A minibinder against a Holliday junction resolvase

The target is a Holliday junction resolvase, an enzyme that cuts four-way DNA junctions, and the starting design is a helical binder of 88 residues. All structures here are computed, and every change in binding is a prediction from the modelled interface, with nothing measured.

Target sequence: MEDDWTHHGKVRAREAGGELTLVVDGLTTQGKYYKPLIYEFFRKSWRGSRPAWGEFSVEIGMEYVGEPPWMDLDNLAKALLDAIKGYAFHDDAQVARLLVERRPGERERIIIQVRKLNSNLMRRTLEG

Starting binder: SPPLTPQERRFLRDFYMFIDDVVEFDDAYVAKGFAEEIAEDIKSPRVLREQIRRLRRILREAEREDPGKARTVRGILEAYREALRRAQ

The predicted pose of the binder on its target:
Amino acid sequence: MEDDWTHHGKVRAREAGGELTLVVDGLTTQGKYYKPLIYEFFRKSWRGSRPAWGEFSVEIGMEYVGEPPWMDLDNLAKALLDAIKGYAFHDDAQVARLLVERRPGERERIIIQVRKLNSNLMRRTLEG
Amino acid sequence: SPPLTPQERRFLRDFYMFIDDVVEFDDAYVAKGFAEEIAEDIKSPRVLREQIRRLRRILREAEREDPGKARTVRGILEAYREALRRAQ
Repeated sequence: MEDDWTHHGKVRAREAGGELTLVVDGLTTQGKYYKPLIYEFFRKSWRGSRPAWGEFSVEIGMEYVGEPPWMDLDNLAKALLDAIKGYAFHDDAQVARLLVERRPGERERIIIQVRKLNSNLMRRTLEG
Repeated sequence: SPPLTPQERRFLRDFYMFIDDVVEFDDAYVAKGFAEEIAEDIKSPRVLREQIRRLRRILREAEREDPGKARTVRGILEAYREALRRAQ
């Protein structure tokens, strides 16, 4: 687990099984705070895959402790997609599936999971 | 002085998450740009003054030991001072 991760500050990420997982330690009440943290991580430390064309599935989890934070999930998603654009994919229009949820956890953090969708699989799913 | 409002507490909590990482950026121009975007929403002179006090402490330490960090912190501090001027 720890051996696979690239770390910088509050941000860590890994790739496994065609999925990029990014974790940000801590929660903010304003999504714009995530952009500088994620920017610096990708700029200084990330040596993995480069952004690709095609369609992507993005899942975002906000883990909280105690009371759920008061934060609009759509604002959070918008800020996080903006922060990973240019690193995971080129343009937000490439996101064909987006899941955003808050859930209880053992520590406060944001988890972002990004997976490139298979063209054949995506076509079958939409048509079938 | 009166207790902090819930919004003021949120701004200070978010500042602590933001500032520890951004002061370490080696691109002072980028750090200042992010700080400008964040500080413009605060509007509270009380919160901005507290954040400026913290930044000034960090700057004094950096000026002694880390000139690159000092440059970055000066840019961030500039952004917060401008936001304070606009909020008063």

The binder's first helix lies along target Lys10 and the loop from Gly26 to Gln30. Its second helix rests on the helical stretch of the target from Lys32 to Tyr39, and the connecting loop reaches target Glu40, Arg43 and Lys44. Each variant is built on the running best, initially this design. Swaps always name binder residues.

The first variant is Asp14→Trp + Phe34→Asn. Asp14, in the first helix, hydrogen-bonds to target Thr29 and touches Thr28 and Tyr33, while Phe34, in the second, lies against target Lys35, Pro36 and Tyr39. Next to the starting design, the variant is predicted to bind far worse. No reliable bound arrangement emerges. Crowding at 14 and lost nonpolar surface at 34 are both plausible causes.

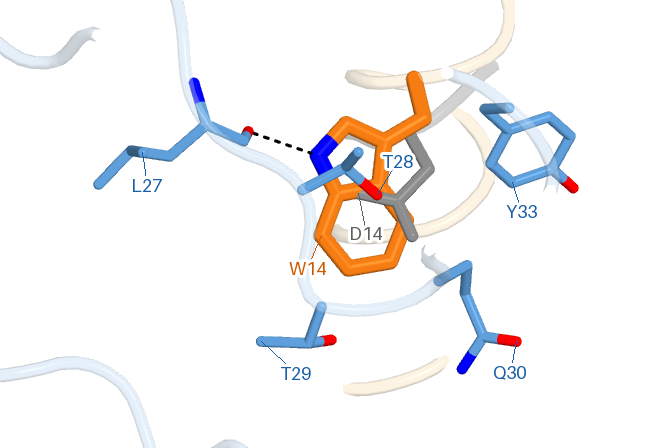
Asp14→Trp near target Thr28, Thr29 and Tyr33, with the old side chain gray, the new one orange and target residues blue. Only one of the repeated predictions is pictured each time, with dashes for its possible hydrogen bonds; only those that persist from model to model count as bonds in the text.

Gly68→Gln alters a fourth-helix position that has no lasting contact with the target. The swap is expected to raise affinity, and it joins the running best. The glutamine makes no lasting contact either, so the interface offers no explanation. It may steady the helix, which glutamine generally favors more than glycine does.

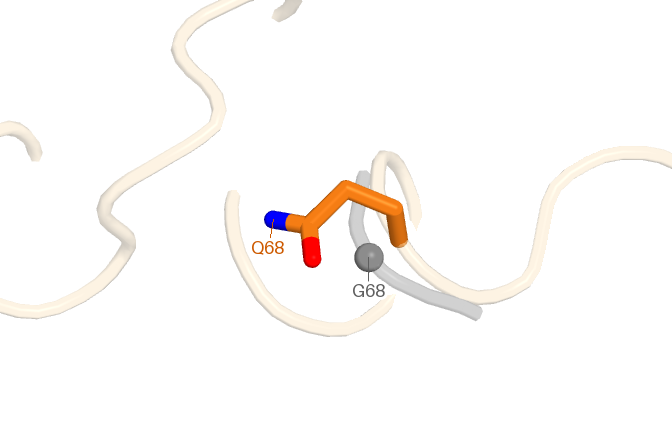
Gly68→Gln, with no target residue near enough to draw.

Phe11→Asp + Asp14→Ala changes a first-helix ring resting on target Gln30 and the aspartate bonded to target Thr29. Computationally, this binder compares favorably with the running best, and both swaps are kept. Asp11 hydrogen-bonds to target Gln30, and Ala14 touches only target Tyr33. A polar partner may suit the glutamine, and a small residue may let the helix settle, but neither swap can be credited separately.

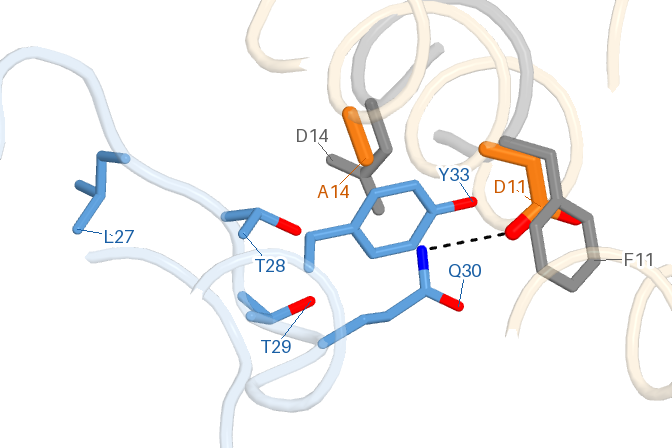
Phe11→Asp + Asp14→Ala beside target Thr29, Gln30 and Tyr33.

Ala14→Tyr replaces the methyl group that now meets target Tyr33. The variant is predicted to bind far worse than the running best. Tyr14 touches target Thr28 and Tyr33 and restores hydrogen bonding to Thr29, yet binder Asp11 loses its bond to target Gln30. Together with the tryptophan variant, this suggests that position 14 has little room for a large ring.

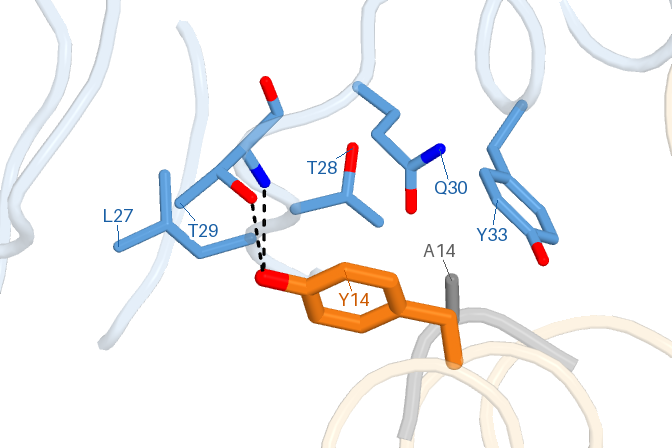
Ala14→Tyr among target Thr28, Thr29, Gln30 and Tyr33.

Asp26→Ser + Phe34→Asn exchanges the loop aspartate, salt-bridged to target Arg43 and Lys44, and the ring spanning target Lys35, Pro36 and Tyr39. The pair is expected to lower affinity sharply. The binder shifts, with Ser26 touching only target Glu40 and Asn34 only target Pro36. Giving up charge pairing and broad nonpolar contact together probably loosens its hold.

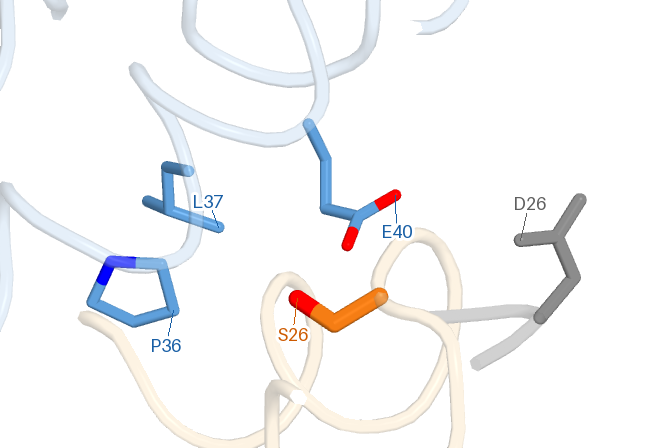
Asp26→Ser near target Pro36, Leu37 and Glu40, with the old binder laid onto the new pose.

Asp20→Trp falls at a first-helix position with no consistent target contact. In the computation, this binder compares unfavorably with the running best. The tryptophan finds no steady partner, while binder Phe18 takes over contacts with target Lys10 and Thr28 from binder Met17. These changes do not clearly account for the result.

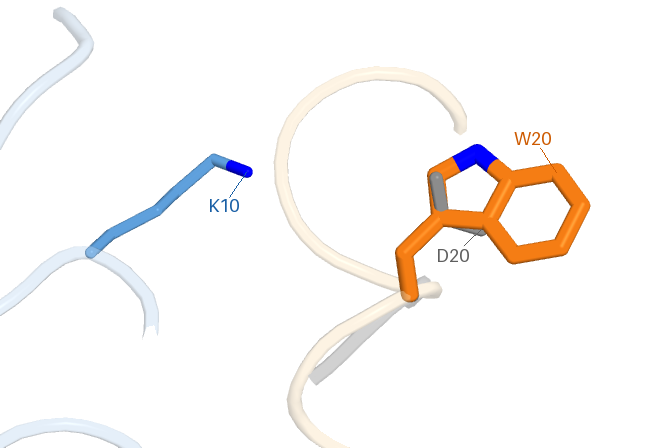
Asp20→Trp near target Lys10.

Gln7→Leu + Arg10→Gln involves two residues early in the first helix. Both graze target Gln30, and Arg10 also brushes Thr29. Set beside the running best, the variant is predicted to bind worse. Leu7 has no regular contact, and Gln10 only skims target Thr29. This polar edge may prefer the original side chains, though such faint contacts are weak evidence.

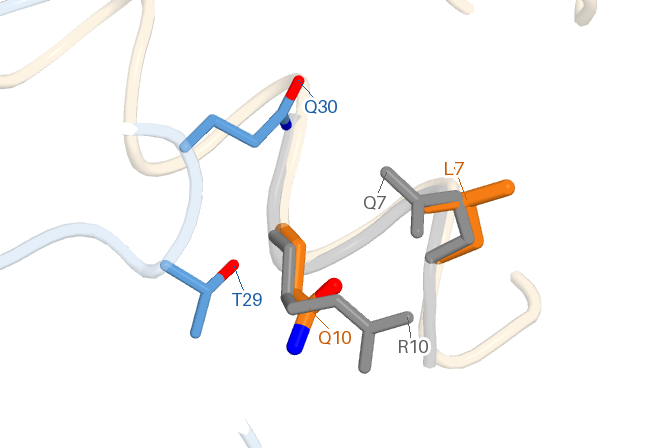
Gln7→Leu + Arg10→Gln beside target Thr29 and Gln30.

Phe25→His + Phe34→Asn changes two rings that meet target Pro36, with the loop residue Phe25 also touching target Glu40. These swaps are expected to reduce affinity greatly, and the binder finds no dependable placement. All three variants containing Asn34 fare badly, which suggests that the phenylalanine matters there, although that swap is never made alone.

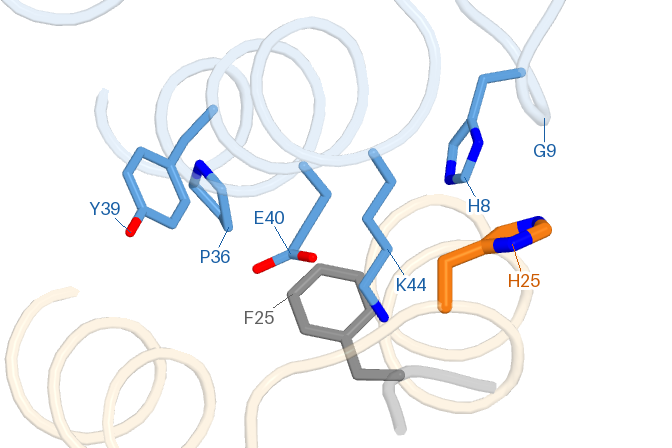
Phe25→His near target Pro36, Tyr39, Glu40 and Lys44.

Glu37→Tyr replaces a second-helix residue that only brushes target Lys32 in the running best. The computed binding is less favorable. Tyr37 lies against target Lys32 and Lys35 and hydrogen-bonds to Lys32 through its backbone. The added contact may not make up for removing a negative charge beside two lysines.

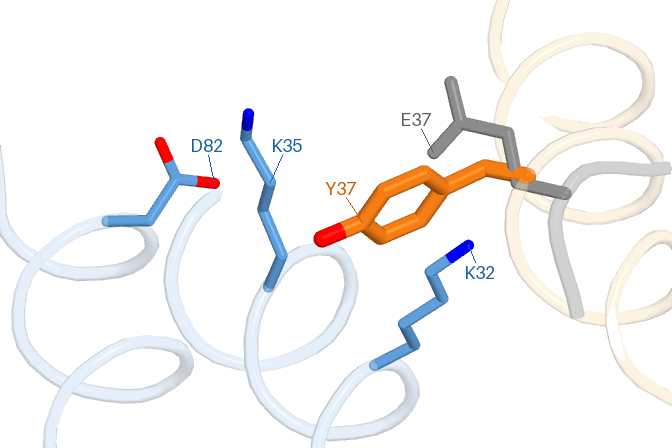
Glu37→Tyr near target Lys32, Lys35 and Asp82.

Val22→Ile + Phe25→Gln alters two residues touching target Pro36, one in the first helix and one in the loop beside target Glu40. The variant is predicted to bind better and becomes the running best. Ile22 reaches target Tyr33 as well as Pro36, Gln25 stays against target Glu40, and binder Phe18 gains contact with target Lys10 and Gly26. The extra carbon at 22 may fill nonpolar space, and an amide may suit the glutamate, but their contributions are not separated.

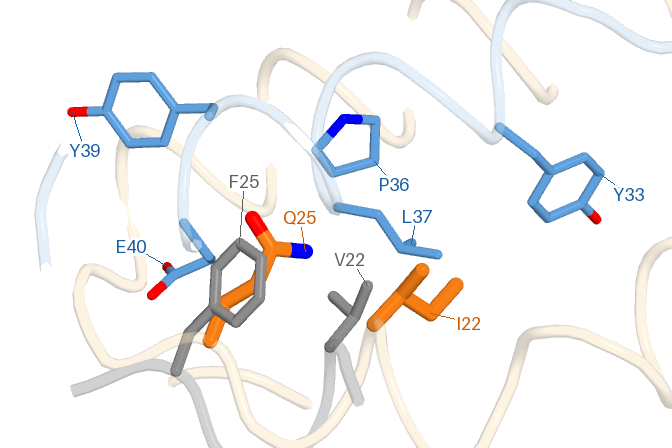
Val22→Ile + Phe25→Gln beside target Tyr33, Pro36 and Glu40.

Phe15→Met + Ile38→Trp changes a first-helix ring that grazes target Tyr33 and a second-helix residue seated on target Lys32 and Tyr33. The pair is expected to weaken affinity greatly. Met15 has no stable contact. Trp38 extends to target Pro36 and hydrogen-bonds with Lys32, but binder Ile22 loses target Tyr33. The bulky indole may disturb a close fit, or the binder's own packing may miss Phe15.

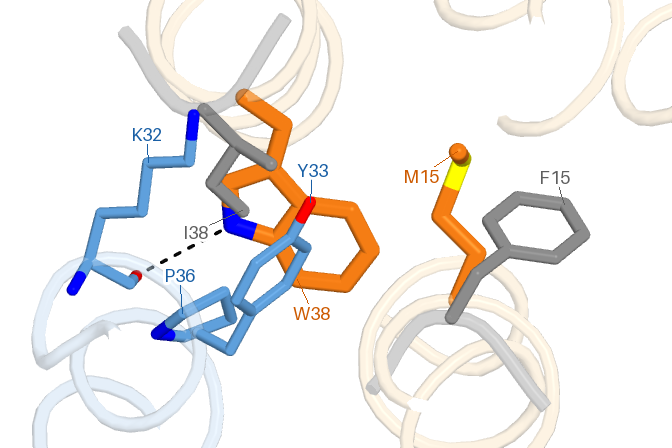
Phe15→Met + Ile38→Trp around target Lys32, Tyr33 and Pro36.

Phe15→Pro + Glu24→Arg swaps first-helix residues in slight contact with target Tyr33 and Lys44, respectively. Computationally, this binder compares very unfavorably with the running best. Pro15 rests on target Tyr33 and Arg24 remains marginal, while binder Ala14 loses target Gln30 and Tyr33. Proline probably distorts the helix, and arginine may also be unwelcome near the lysine.

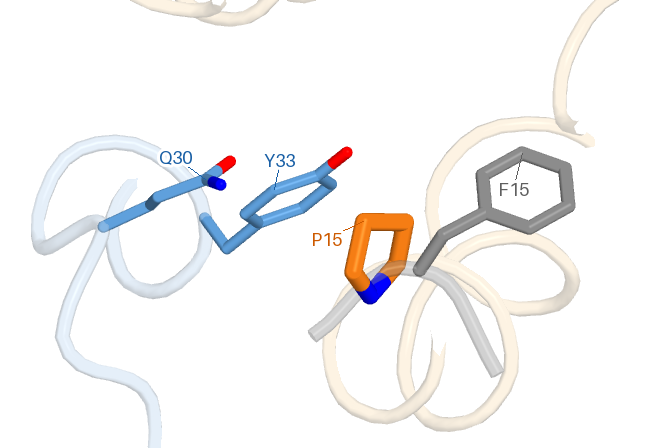
Phe15→Pro near target Gln30 and Tyr33.

Ile42→Lys + Tyr80→Leu changes a loop residue with no steady target contact and a fourth-helix tyrosine that hydrogen-bonds to target Tyr33. Against the running best, the variant is predicted to bind far worse. Neither new residue holds a target contact. The hydrogen bond is lost, but a lysine in place of isoleucine could also unsettle the binder's fold.

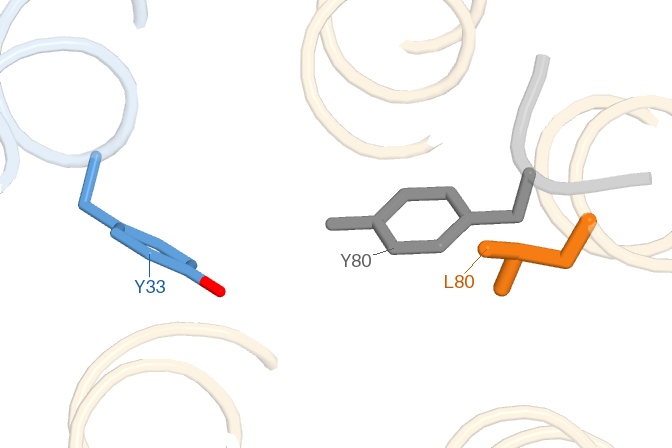
Tyr80→Leu near target Tyr33.

Asp26→Ser + Glu37→Gln neutralizes two acids. Asp26 pairs with target Arg43 and Lys44 despite lying near target Glu40, and Glu37 now pairs with target Lys35. The swaps are expected to lower affinity. Ser26 touches target Glu40, and Gln37 keeps only the backbone bond to target Lys32. The missing salt bridges are the likely cost.

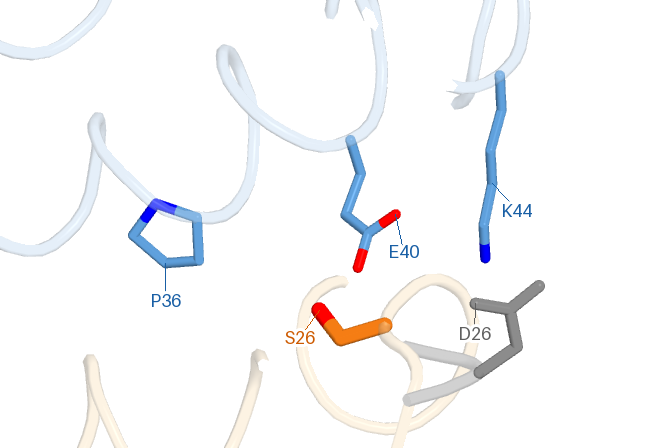
Asp26→Ser near target Pro36, Glu40 and Lys44, with the old binder laid onto the new pose.

Asp26→Tyr + Glu40→Tyr replaces the same loop aspartate and the binder's own Glu40, a second-helix partner of target Lys32. In the model, binding is much less favorable than for the running best. Tyr26 lies on target Pro36 and Glu40, while binder Tyr40 makes no steady contact. Aromatic surface seems a poor substitute for charge pairing at one or both sites.

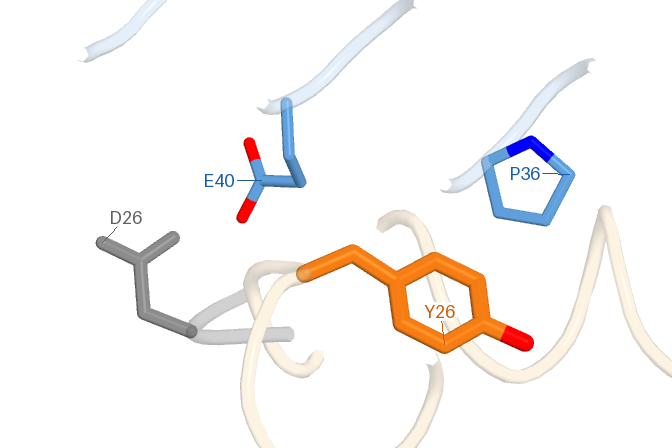
Asp26→Tyr near target Pro36 and Glu40, with the old binder laid onto the new pose.

Val30→Phe + Glu37→Gln alters two second-helix residues, one against target Tyr39 and the other bonded to target Lys32 and Lys35. This variant is predicted to bind far worse than the running best. Phe30 gains no new partner, and Gln37 loses the salt bridge and scarcely reaches target Lys32. The larger ring may fit poorly, compounding the loss of charge.

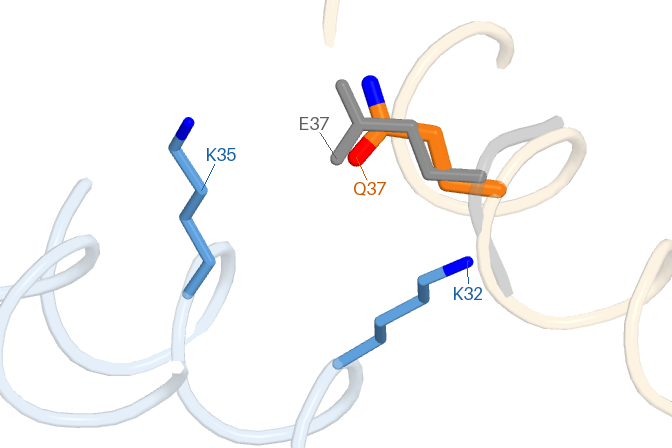
Glu37→Gln beside target Lys32 and Lys35.

Gln25→Thr shortens the loop residue touching target Glu40. The swap is expected to leave affinity about the same, and the running best stands. Thr25 keeps the contact, suggesting that either polar side chain serves. Binder Tyr80 loses its hydrogen bond to target Tyr33, so that bond alone probably does not explain the large drop with Ile42→Lys + Tyr80→Leu.

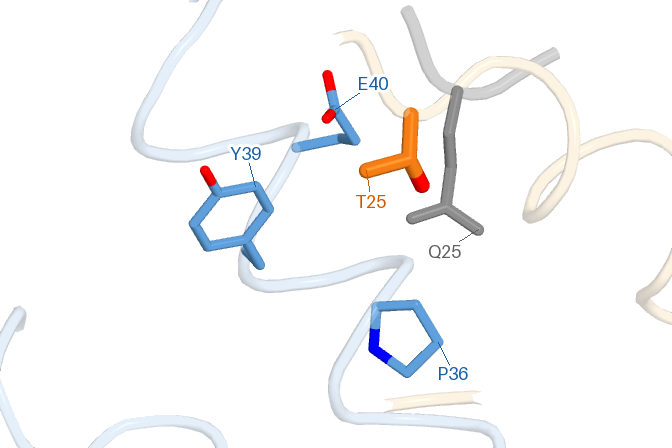
Gln25→Thr near target Pro36, Tyr39 and Glu40.

Gln7→Thr + Asp11→Asn changes two first-helix neighbors of target Gln30, one grazing it and the other hydrogen-bonded to it. Computationally, this binder performs comparably to the running best, and the swaps are not kept. Thr7 has no lasting contact, but Asn11 preserves the hydrogen bond, which apparently needs no charge.

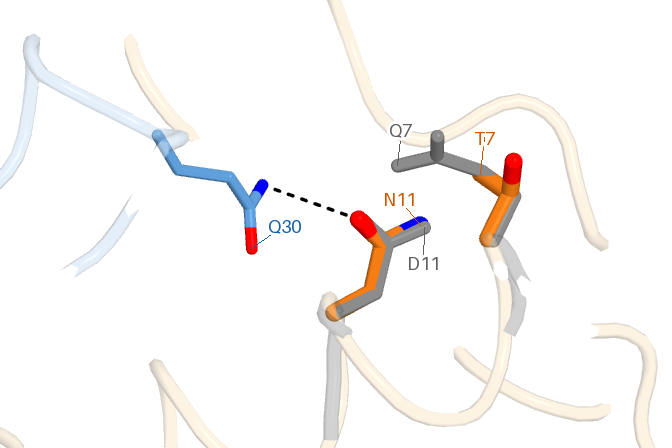
Gln7→Thr + Asp11→Asn beside target Gln30.

The best design overall carries Phe11→Asp + Asp14→Ala + Val22→Ile + Phe25→Gln + Gly68→Gln. It is predicted to bind far better than the start, through a confidently modelled interface.

Final binder: SPPLTPQERRDLRAFYMFIDDIVEQDDAYVAKGFAEEIAEDIKSPRVLREQIRRLRRILREAEREDPQKARTVRGILEAYREALRRAQ

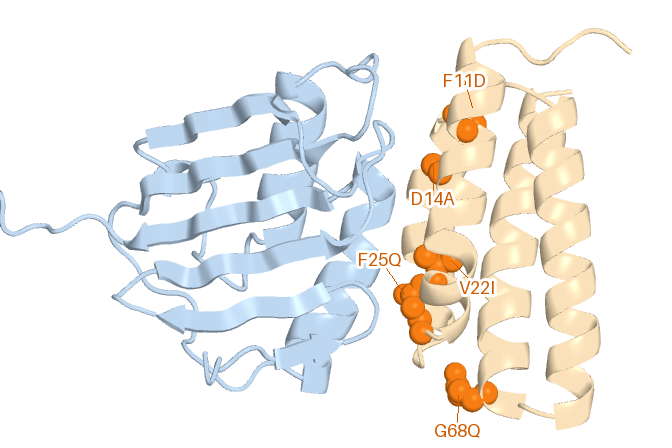
The final complex, with the target pale blue, the binder pale orange and the side chains that differ from the start as orange spheres.

For this target, the predictions favor a nonpolar center with charged edges. Binder Phe18, Ile22, Val30, Phe34 and Ile38 together cover target Tyr33, Tyr34, Pro36, Leu37 and Tyr39. Around them, binder Asp21 pairs with target Lys10, Asp26 with target Arg43 and Lys44, Glu37 with target Lys35, and binder Glu40 and Asp41 with target Lys32. The roles of Phe18, Asp21 and Asp41 rest on modelled contacts alone.

Elsewhere on the binder, the predictions favor a small residue at 14, a hydrogen-bonding residue at 11, a modest polar one at 25, and glutamine over glycine at 68. They weigh against large rings at 14, 20 and 37. With less certainty, because the swaps come in pairs, they also discourage added bulk at 30 or 38, asparagine at 34, proline in the first helix, replacing Phe15, Ile42 or Tyr80, and removing the acids that face the target's lysines and arginine.